# Fitting a nanobody to a helical protein surface

A helical surface poses a chemical problem: its nonpolar side chains lie beside charged ones, and much of its backbone is already hydrogen-bonded. A binder has to cover the greasy patches without stranding polar groups away from water. Here the target is a DUF2383 domain-containing protein from Hyphomicrobium, possibly a single domain of it, and the binder is a nanobody (VHH).

Target sequence: MSVDTSGDYLSRVERAYQGEVYGEALYRGIAEALDDPERAEKWRVLAELEVVIKARMRDLVAKLGGDTAESEVFRQKGVNNVQKYVSLHWTDFMALYSKELVPVIARYGELEQLCAPEDAKTLRFLTEHEVVTKAFCDLELAGQPDISIAPTVALIAAMRAA

Starting nanobody: QVQLVESGGGLAQAGGSLRLSCAASGRTASSYFDAWFRQPPGKEREFVAAGFWSTGRTYYADSVKGRFTISRDNAKNTVYLQMNSLKPEDTAVYYCAAFVYDSSRNYKFAVYWGQGTQVTVSS

Predicted complex (target, then binder):
Amino acid sequence: MSVDTSGDYLSRVERAYQGEVYGEALYRGIAEALDDPERAEKWRVLAELEVVIKARMRDLVAKLGGDTAESEVFRQKGVNNVQKYVSLHWTDFMALYSKELVPVIARYGELEQLCAPEDAKTLRFLTEHEVVTKAFCDLELAGQPDISIAPTVALIAAMRAA
Amino acid sequence: QVQLVESGGGLAQAGGSLRLSCAASGRTASSYFDAWFRQPPGKEREFVAAGFWSTGRTYYADSVKGRFTISRDNAKNTVYLQMNSLKPEDTAVYYCAAFVYDSSRNYKFAVYWGQGTQVTVSS
């Protein structure tokens, strides 16, 4: 059972939107900093995922009457956090990021429960984009780098076709 | 543990059709999405198709788009790959994969693979 508390709902949607501004900056920075060209390309694909979901979240924020300006504070935080991750050994990076995504996925799942039915498709994509990012990390850790990015590629295609 | 069993492979003529099945058995959480991969002779495993069942979306590699269709029968816990207009280049071992996570275990993500089924397309 979801409870619609419209002021709280809009502010959570706006924060999720700014999370995509942060994520795009972070993932592009990671891709630029990595030495391994295959790993760098995977992070470019993850950055593309952030761009696609950001556009959908921007439309939702606009629909709800919120502020669609991209926050320079969030973007700069993304840029500033690149070294936190790229300074780690790859497996430590994958393990850390996978763990950090768990509470994010849970929060977006809660947001889905609060939403009006007409918003559900976009918010389901919001949850799914974090799940496929976690899947990337988990598959890399499981020694399956040849398929680690496949869920992300599939979700990008799905969002563009809808 | 999830066990996946592929079936429906075999020999086909160019232009023909085959339907692959991937049946899941054992007590498992529902898969988040399912995919088909293939390994052509002497090549690395490559993506073929995927279905995200929470949204009902399906995705295809460019080489198979318009010819192959992934689907799922929830009652039978079985995923299908309908392969039409087969080409010799479709010759490969086909693997199904189930991508599962368990929200009660911090969204631990796991992949289960079938053992593969051979598809051979003659010219």
């Amino acid at each position: 059972m979801s409870v619609d508390t419209s002021g709280d709902y809009l502010s959570r949607v706006e924060r999720a939107y700014q999370g995509e501004v942060y994520g795009e900056a972070l993932y592009r920075g990671i891709a630029e900093a990595l030495d391994d060209p295959e790993r760098a390309e995977k992070w470019r694909v993850l950055a593309e995922l952030e761009v696609v979901i950001k556009a959908r979240m921007r439309d939702l924020v606009a629909k709800l009457g919120g502020d669609t300006a991209e926050s320079e504070v969030f973007r700069q935080k993304g840029v500033n956090n690149v070294q936190k991750y790229v300074s780690l050994h790859w497996t430590d990076f994958m393990a850390l990021y996978s763990k950090e995504l768990v509470p994010v996925i849970a929060r977006y799942g809660e947001l889905e429960q609060l939403c009006a039915p007409e918003d559900a498709k976009t918010l389901r994509f919001l949850t799914e984009h974090e799940v496929v990012t976690k899947a990337f990390c988990d598959l890399e850790l499981a020694g399956q780098p040849d398929i680690s990015i496949a869920p992300t590629v599939a979700l990008i295609a799905a969002m563009r076709a809808a | 543990q999830v066990q996946l069993v592929e079936s429906g492979g075999g020999l086909a003529q160019a232009g023909g059709s085959l339907r692959l099945s991937c049946a899941a058995s054992g007590r498992t959480a529902s898969s988040y999405f399912d995919a088909w991969f293939r390994q052509p002779p002497g090549k690395e495993r490559e993506f073929v198709a995927a279905g995200f069942w929470s949204t009902g979306r399906t995705y295809y590699a460019d080489s198979v788009k318009g010819r192959f269709t992934i689907s799922r029968d929830n009652a039978k816990n079985t995923v299908y790959l309908q392969m039409n207009s087969l080409k010799p280049e479709d010759t490969a071992v086909y693997y199904c994969a189930a991508f599962v996570y368990d929200s009660s275990r911090n969204y631990k993500f796991a992949v289960y693979w079938g053992q593969g089924t051979q598809v051979t397309v003659s010219s």

All structures and binding effects here are computed, not measured, and may be mistaken. Numbering runs sequentially along each chain and follows no antibody scheme. Substitutions are always in the binder, and each variant is compared with the parent, the best design so far.

## Side chains across the three CDRs

Q: The starting nanobody has no reliable placement on the target, so its contacts are unknown. What does F109M, in CDR3, do?

A: The substitution is predicted to be harmless, but brings no gain and is not kept. Methionine preserves a sizeable nonpolar side chain, and the placement remains uncertain.

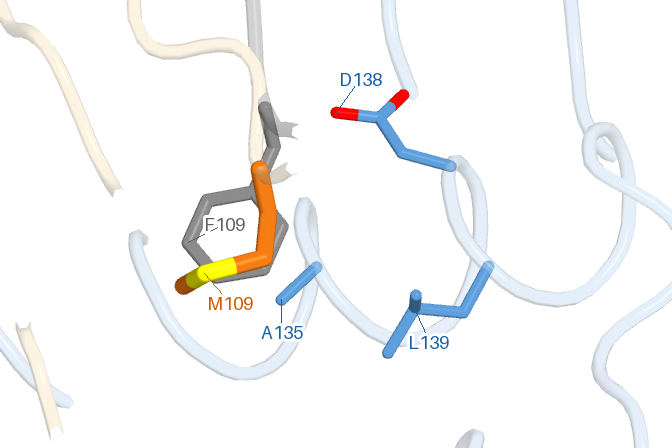
F109M near target Ala135, Asp138 and Leu139, with the old side chain gray, the new one orange and target residues blue. Only one of the repeated predictions is pictured each time, with dashes for its possible hydrogen bonds; the text goes by what most predictions agree on, which may be fewer bonds.

Q: What happens when F52A cuts a CDR2 ring back to a methyl group?

A: This variant is a poorer predicted binder. Losing nonpolar surface may be the cost, though there is no dependable pose to confirm it.

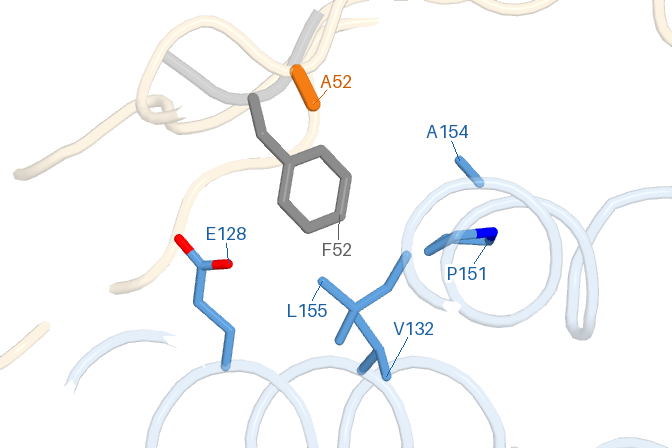
F52A with target Glu128, Val132, Pro151, Ala154 and Leu155.

Q: F33Y adds a hydroxyl to a ring in CDR1. How does it fare?

A: It is predicted to be harmful. A hydroxyl is costly to bury without a partner, but with the complex still unsettled, that explanation is a guess.

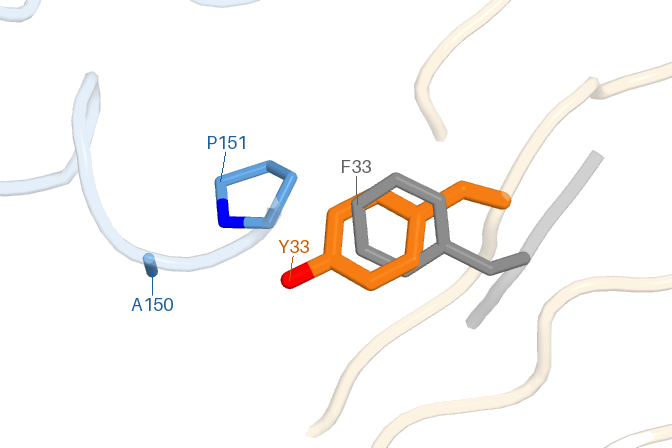
F33Y beside target Ala150 and Pro151.

Q: Does it matter if S54N replaces a CDR2 hydroxyl with an amide?

A: Predicted binding is essentially unchanged, and the parent stays. Both side chains are small and polar, and neither gives a well-defined complex.

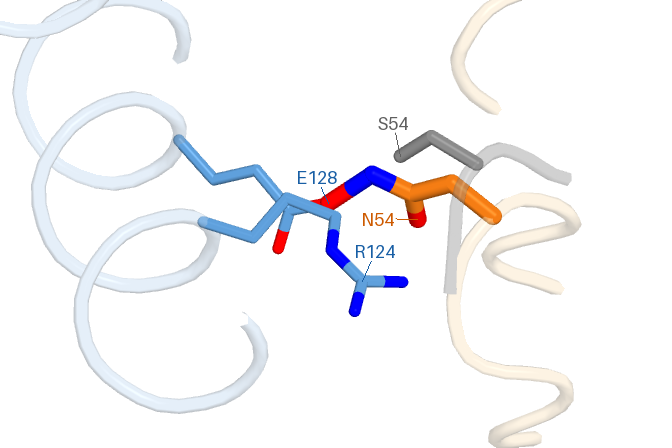
S54N with target Arg124 and Glu128.

Q: What about F33W+S54H+Y59W, which enlarges side chains in CDR1 and CDR2?

A: The variant is expected to be a weaker binder. Its position on the target is unclear, and no single substitution can be blamed.

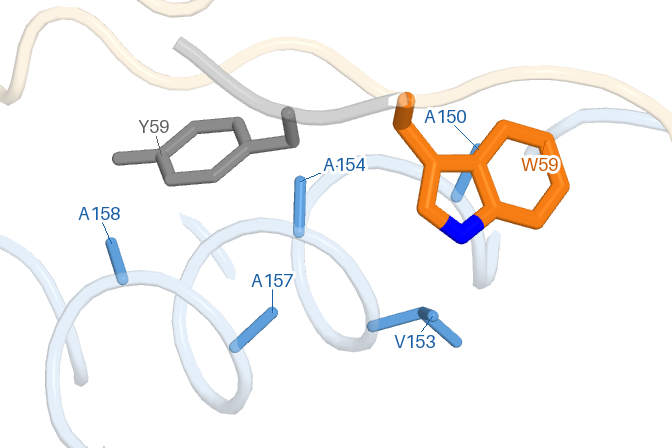
Y59W near target Ala150, Val153, Ala154, Ala157 and Ala158.

Q: Y32E+Y107W+F109E trades rings in CDR1 and CDR3 for acids and enlarges another CDR3 ring. What follows?

A: Together they are predicted to destabilize the complex. Glutamate is a poor stand-in for an aromatic surface, but no trustworthy contacts identify the cause.

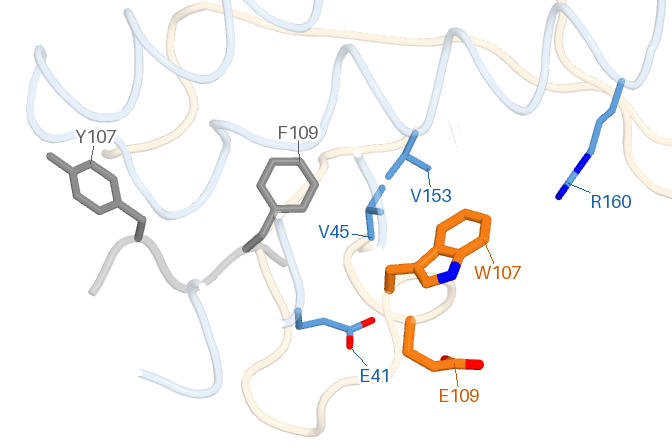
Y107W and F109E with target Glu41, Val45, Val153 and Arg160, the old binder laid onto the new pose.

Q: How does F109Y, which keeps the CDR3 ring and adds a hydroxyl, compare?

A: It makes a poorer predicted binder, again without a settled pose. Since methionine is tolerated, this position may prefer a wholly nonpolar side chain.

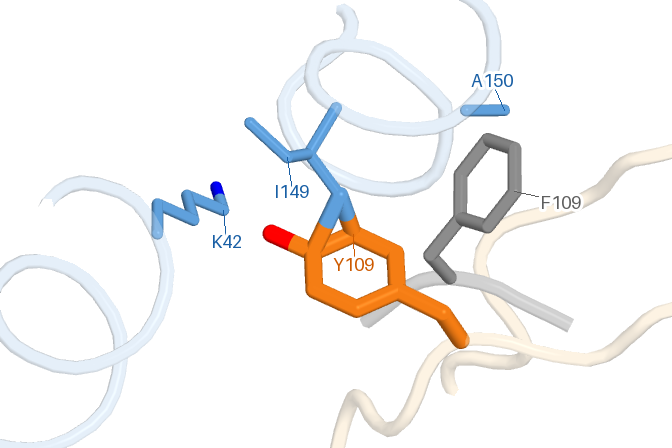
F109Y with target Lys42, Ile149 and Ala150, the old binder laid onto the new pose.

Q: S54R+Y101T+V111A adds a positive charge to CDR2 and shrinks two CDR3 side chains, still in the unplaced starting design. What is the result?

A: This variant is expected to be a stronger binder and becomes the parent, with all three substitutions carried forward. It has a defined pose, in which binder Arg54 forms a salt bridge with target Glu112 and the backbone of binder Ala111 hydrogen-bonds to target Gln144. Binder Thr101 makes no lasting contact. Charge pairing may help, as may a less bulky CDR3, but the contributions cannot be separated.

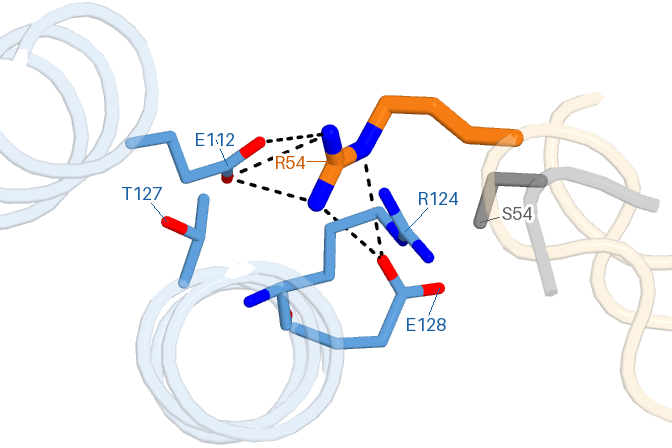
S54R among target Glu112, Arg124, Thr127 and Glu128.

## The helical face around target Val131

Q: In this parent, binder Phe109 rests against target Val131, Ala135 and Asp138, and makes a backbone hydrogen bond to Asp138. What does F109V do?

A: It is predicted to be harmful, and the pose becomes uncertain again. Valine is nonpolar but short and branched, so it probably cannot cover the same stretch of helix.

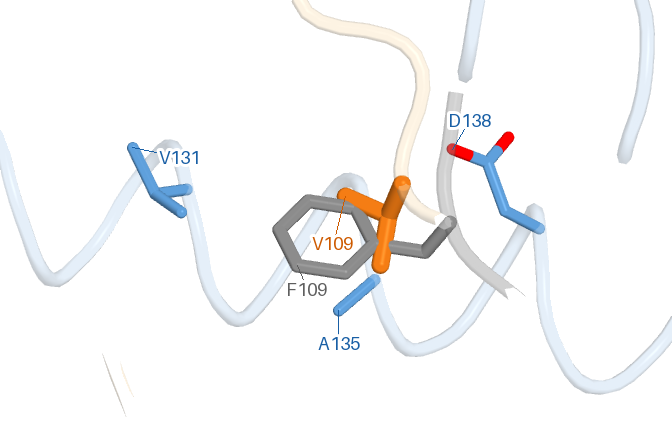
F109V with target Val131, Ala135 and Asp138.

Q: Binder Tyr32, in CDR1, lies against target Glu128 and Val131 and hydrogen-bonds to Glu128. What if Y32F removes its hydroxyl?

A: The predicted effect is neutral, so the parent keeps its tyrosine. Phe32 still touches Val131 but loses Glu128, which suggests that this hydrogen bond adds little. An exposed hydrogen bond often just replaces one to water.

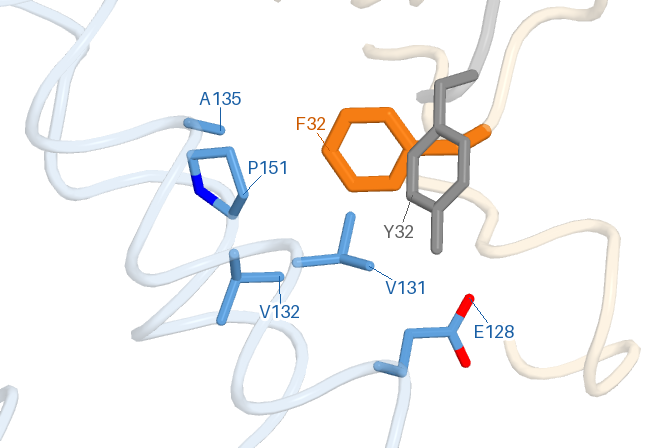
Y32F with target Glu128, Val131, Val132, Ala135 and Pro151.

Q: Binder Tyr59 covers target Ala154 and Ala157, while binder Tyr107 meets target Ile105, Val131 and Lys134, with a backbone hydrogen bond to Lys134. What happens with Y59N+Y107S+F109Y, which also alters the ring over target Ala135?

A: The variant is a far poorer predicted binder, with no reliable pose. Two broad rings give way to small polar groups while a third gains a hydroxyl, and any of these could disturb the packing.

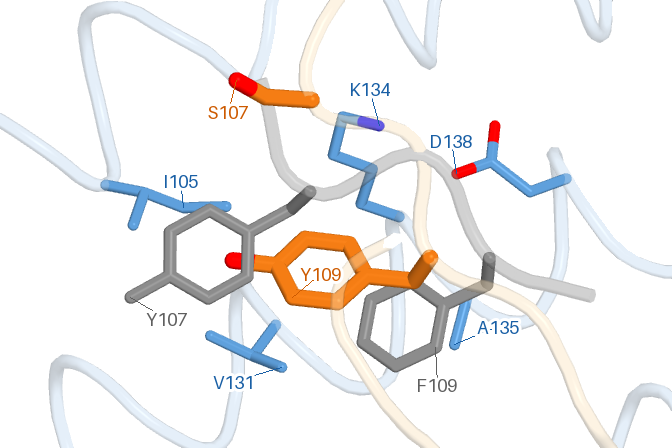
F109Y and Y107S with target Ile105, Val131, Lys134, Ala135 and Asp138.

Q: What does F109Y do alone in this parent, where the phenylalanine touches target Val131, Ala135 and Asp138?

A: It is predicted to destabilize the complex severely, and the defined pose is lost. The hydroxyl may crowd the helix or be buried without a partner. This substitution is enough for a large loss, so the preceding variant says little about positions 59 and 107.

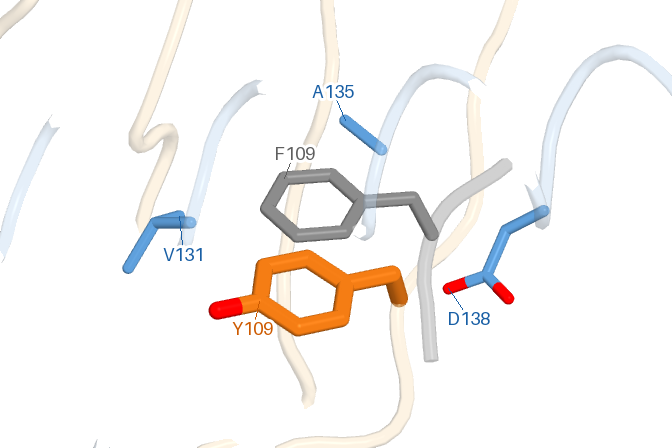
F109Y with target Val131, Ala135 and Asp138, the variant laid onto the earlier design's pose.

## The base of CDR3 and the neighbouring contacts

Q: Binder Phe99, at the start of CDR3, sits against target Leu139, Ile147 and Pro151. How does F99I fare?

A: The variant is expected to be a much stronger binder and becomes the parent. Ile99 touches the same residues, but the surroundings shift. Binder Tyr59 reaches target Val153, binder Ala111 settles against target Gln144, and framework Trp113 hydrogen-bonds to that glutamine. Binder Tyr32 and Phe52 lose contact with target Glu128. The smaller side chain plausibly fits this nonpolar patch better and lets the nanobody sit closer to the Gln144 loop.

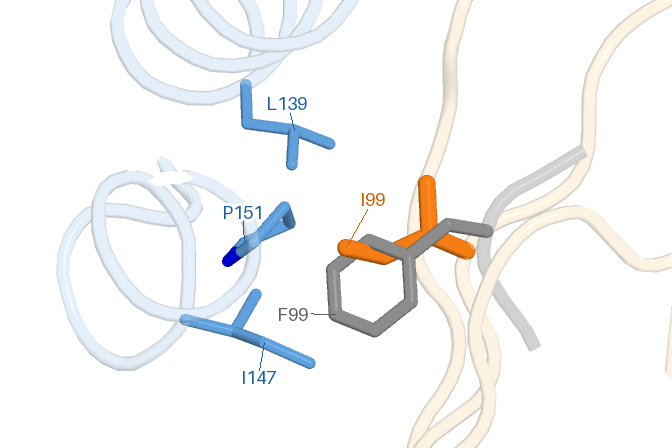
F99I with target Leu139, Ile147 and Pro151.

Q: Binder Tyr32 now touches only target Val131. What comes of swapping its ring for an aliphatic side chain with Y32L?

A: A much weaker binder is expected. Leu32 still touches Val131, but binder Tyr107 loses that residue, and the Ala111 packing and Trp113 hydrogen bond at target Gln144 disappear. Regaining the Arg54 salt bridge to target Glu112 and the Ala111 backbone bond to Gln144 does not compensate. Because phenylalanine is tolerated in the earlier parent, the flat ring seems to be what matters, perhaps as a support for neighbouring loops.

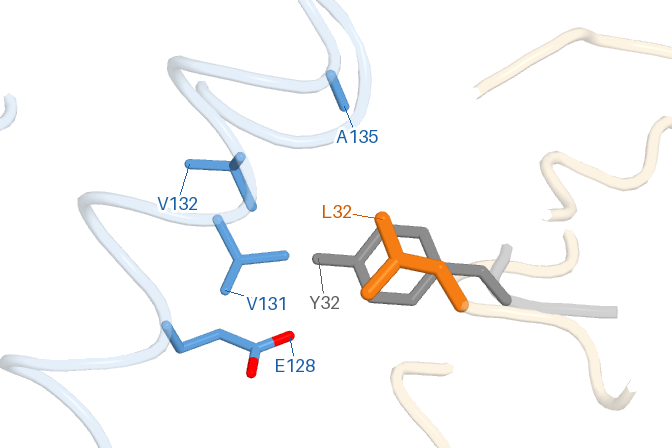
Y32L with target Glu128, Val131, Val132 and Ala135.

Q: Binder Phe109 keeps its contacts with target Val131, Ala135 and Asp138. What does F109V do alongside Ile99?

A: It is predicted to be very harmful. Val109 touches target Ala135, Asp138 and Leu139, but loses Val131 and the backbone hydrogen bond to Asp138. Binder Tyr107 gains packing against target Lys134, while Trp113 loses its bond to target Gln144. Again, valine appears too short to span the helix.

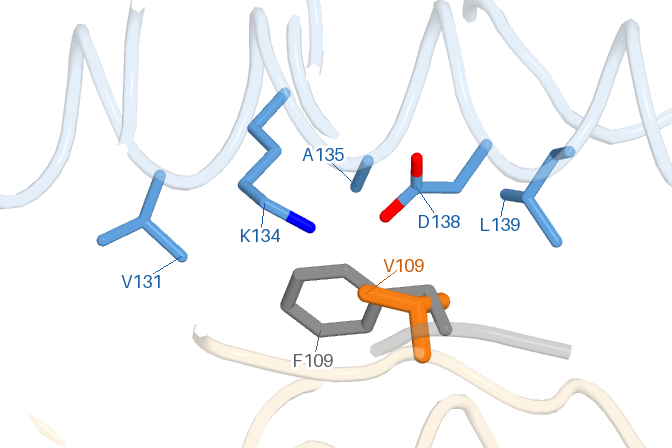
F109V with target Val131, Lys134, Ala135, Asp138 and Leu139.

Q: Binder Arg57, in CDR2, leans on target Phe125. What happens when R57S shortens it and removes its charge?

A: The substitution is predicted to stabilize the complex and is kept. Ser57 only grazes target Ala158, but binder Tyr32 recovers its packing and hydrogen bond with target Glu128. Binder Phe52 also returns to Glu128, giving up target Pro151. The benefit is probably indirect, with the loss of a long side chain letting nearby rings settle.

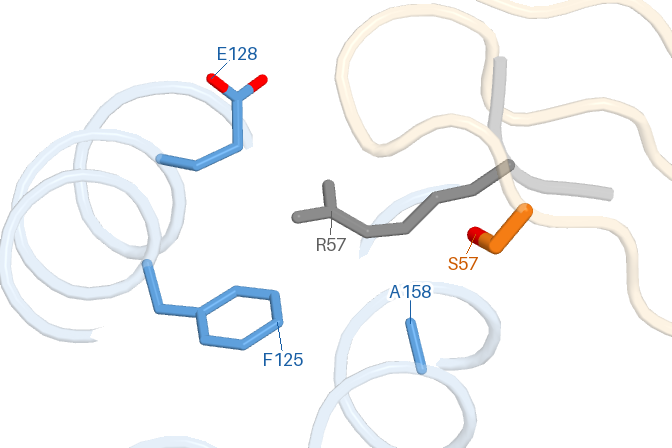
R57S with target Phe125, Glu128 and Ala158.

## The whole interface

The best design carries S54R+R57S+F99I+Y101T+V111A. It is a far better predicted binder than the start, with a confidently modelled interface.

Final nanobody: QVQLVESGGGLAQAGGSLRLSCAASGRTASSYFDAWFRQPPGKEREFVAAGFWRTGSTYYADSVKGRFTISRDNAKNTVYLQMNSLKPEDTAVYYCAAIVTDSSRNYKFAAYWGQGTQVTVSS

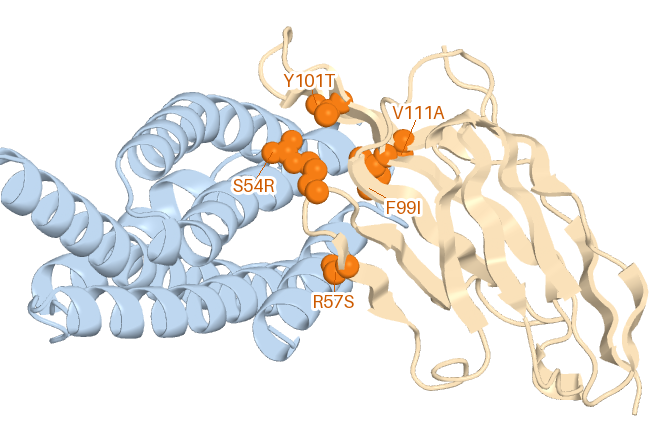
The final complex, with the target pale blue, the binder pale orange and side chains that differ from the start as orange spheres.

The predictions favor a large nonpolar side chain at binder position 109, with phenylalanine spanning target Val131, Lys134, Ala135 and Asp138. They also favor an aromatic ring at 32 over target Val131, isoleucine at 99 against target Leu139, Ile147 and Pro151, and serine over arginine at 57.

Other binder rings extend the modelled packing. Phe33 covers target Ala150, Pro151 and Ala154, Phe52 reaches Val132 and Leu155, Tyr59 covers Val153, Ala154 and Ala157, and Tyr107 meets Ile105 and Val131. Framework Phe37 and Trp113 lie against target Ile147.

Polar contacts complete the model, though their separate worth is largely untested. Binder Arg54 now pairs with target Glu128, the CDR3 backbone hydrogen-bonds to target Lys134, Asp138 and Gln144, and binder Trp113 also bonds to Gln144.

The predictions argue against tyrosine or valine at binder position 109 and leucine at 32. With less certainty, since they come from the unplaced starting design, they also disfavor alanine at 52 and tyrosine at 33.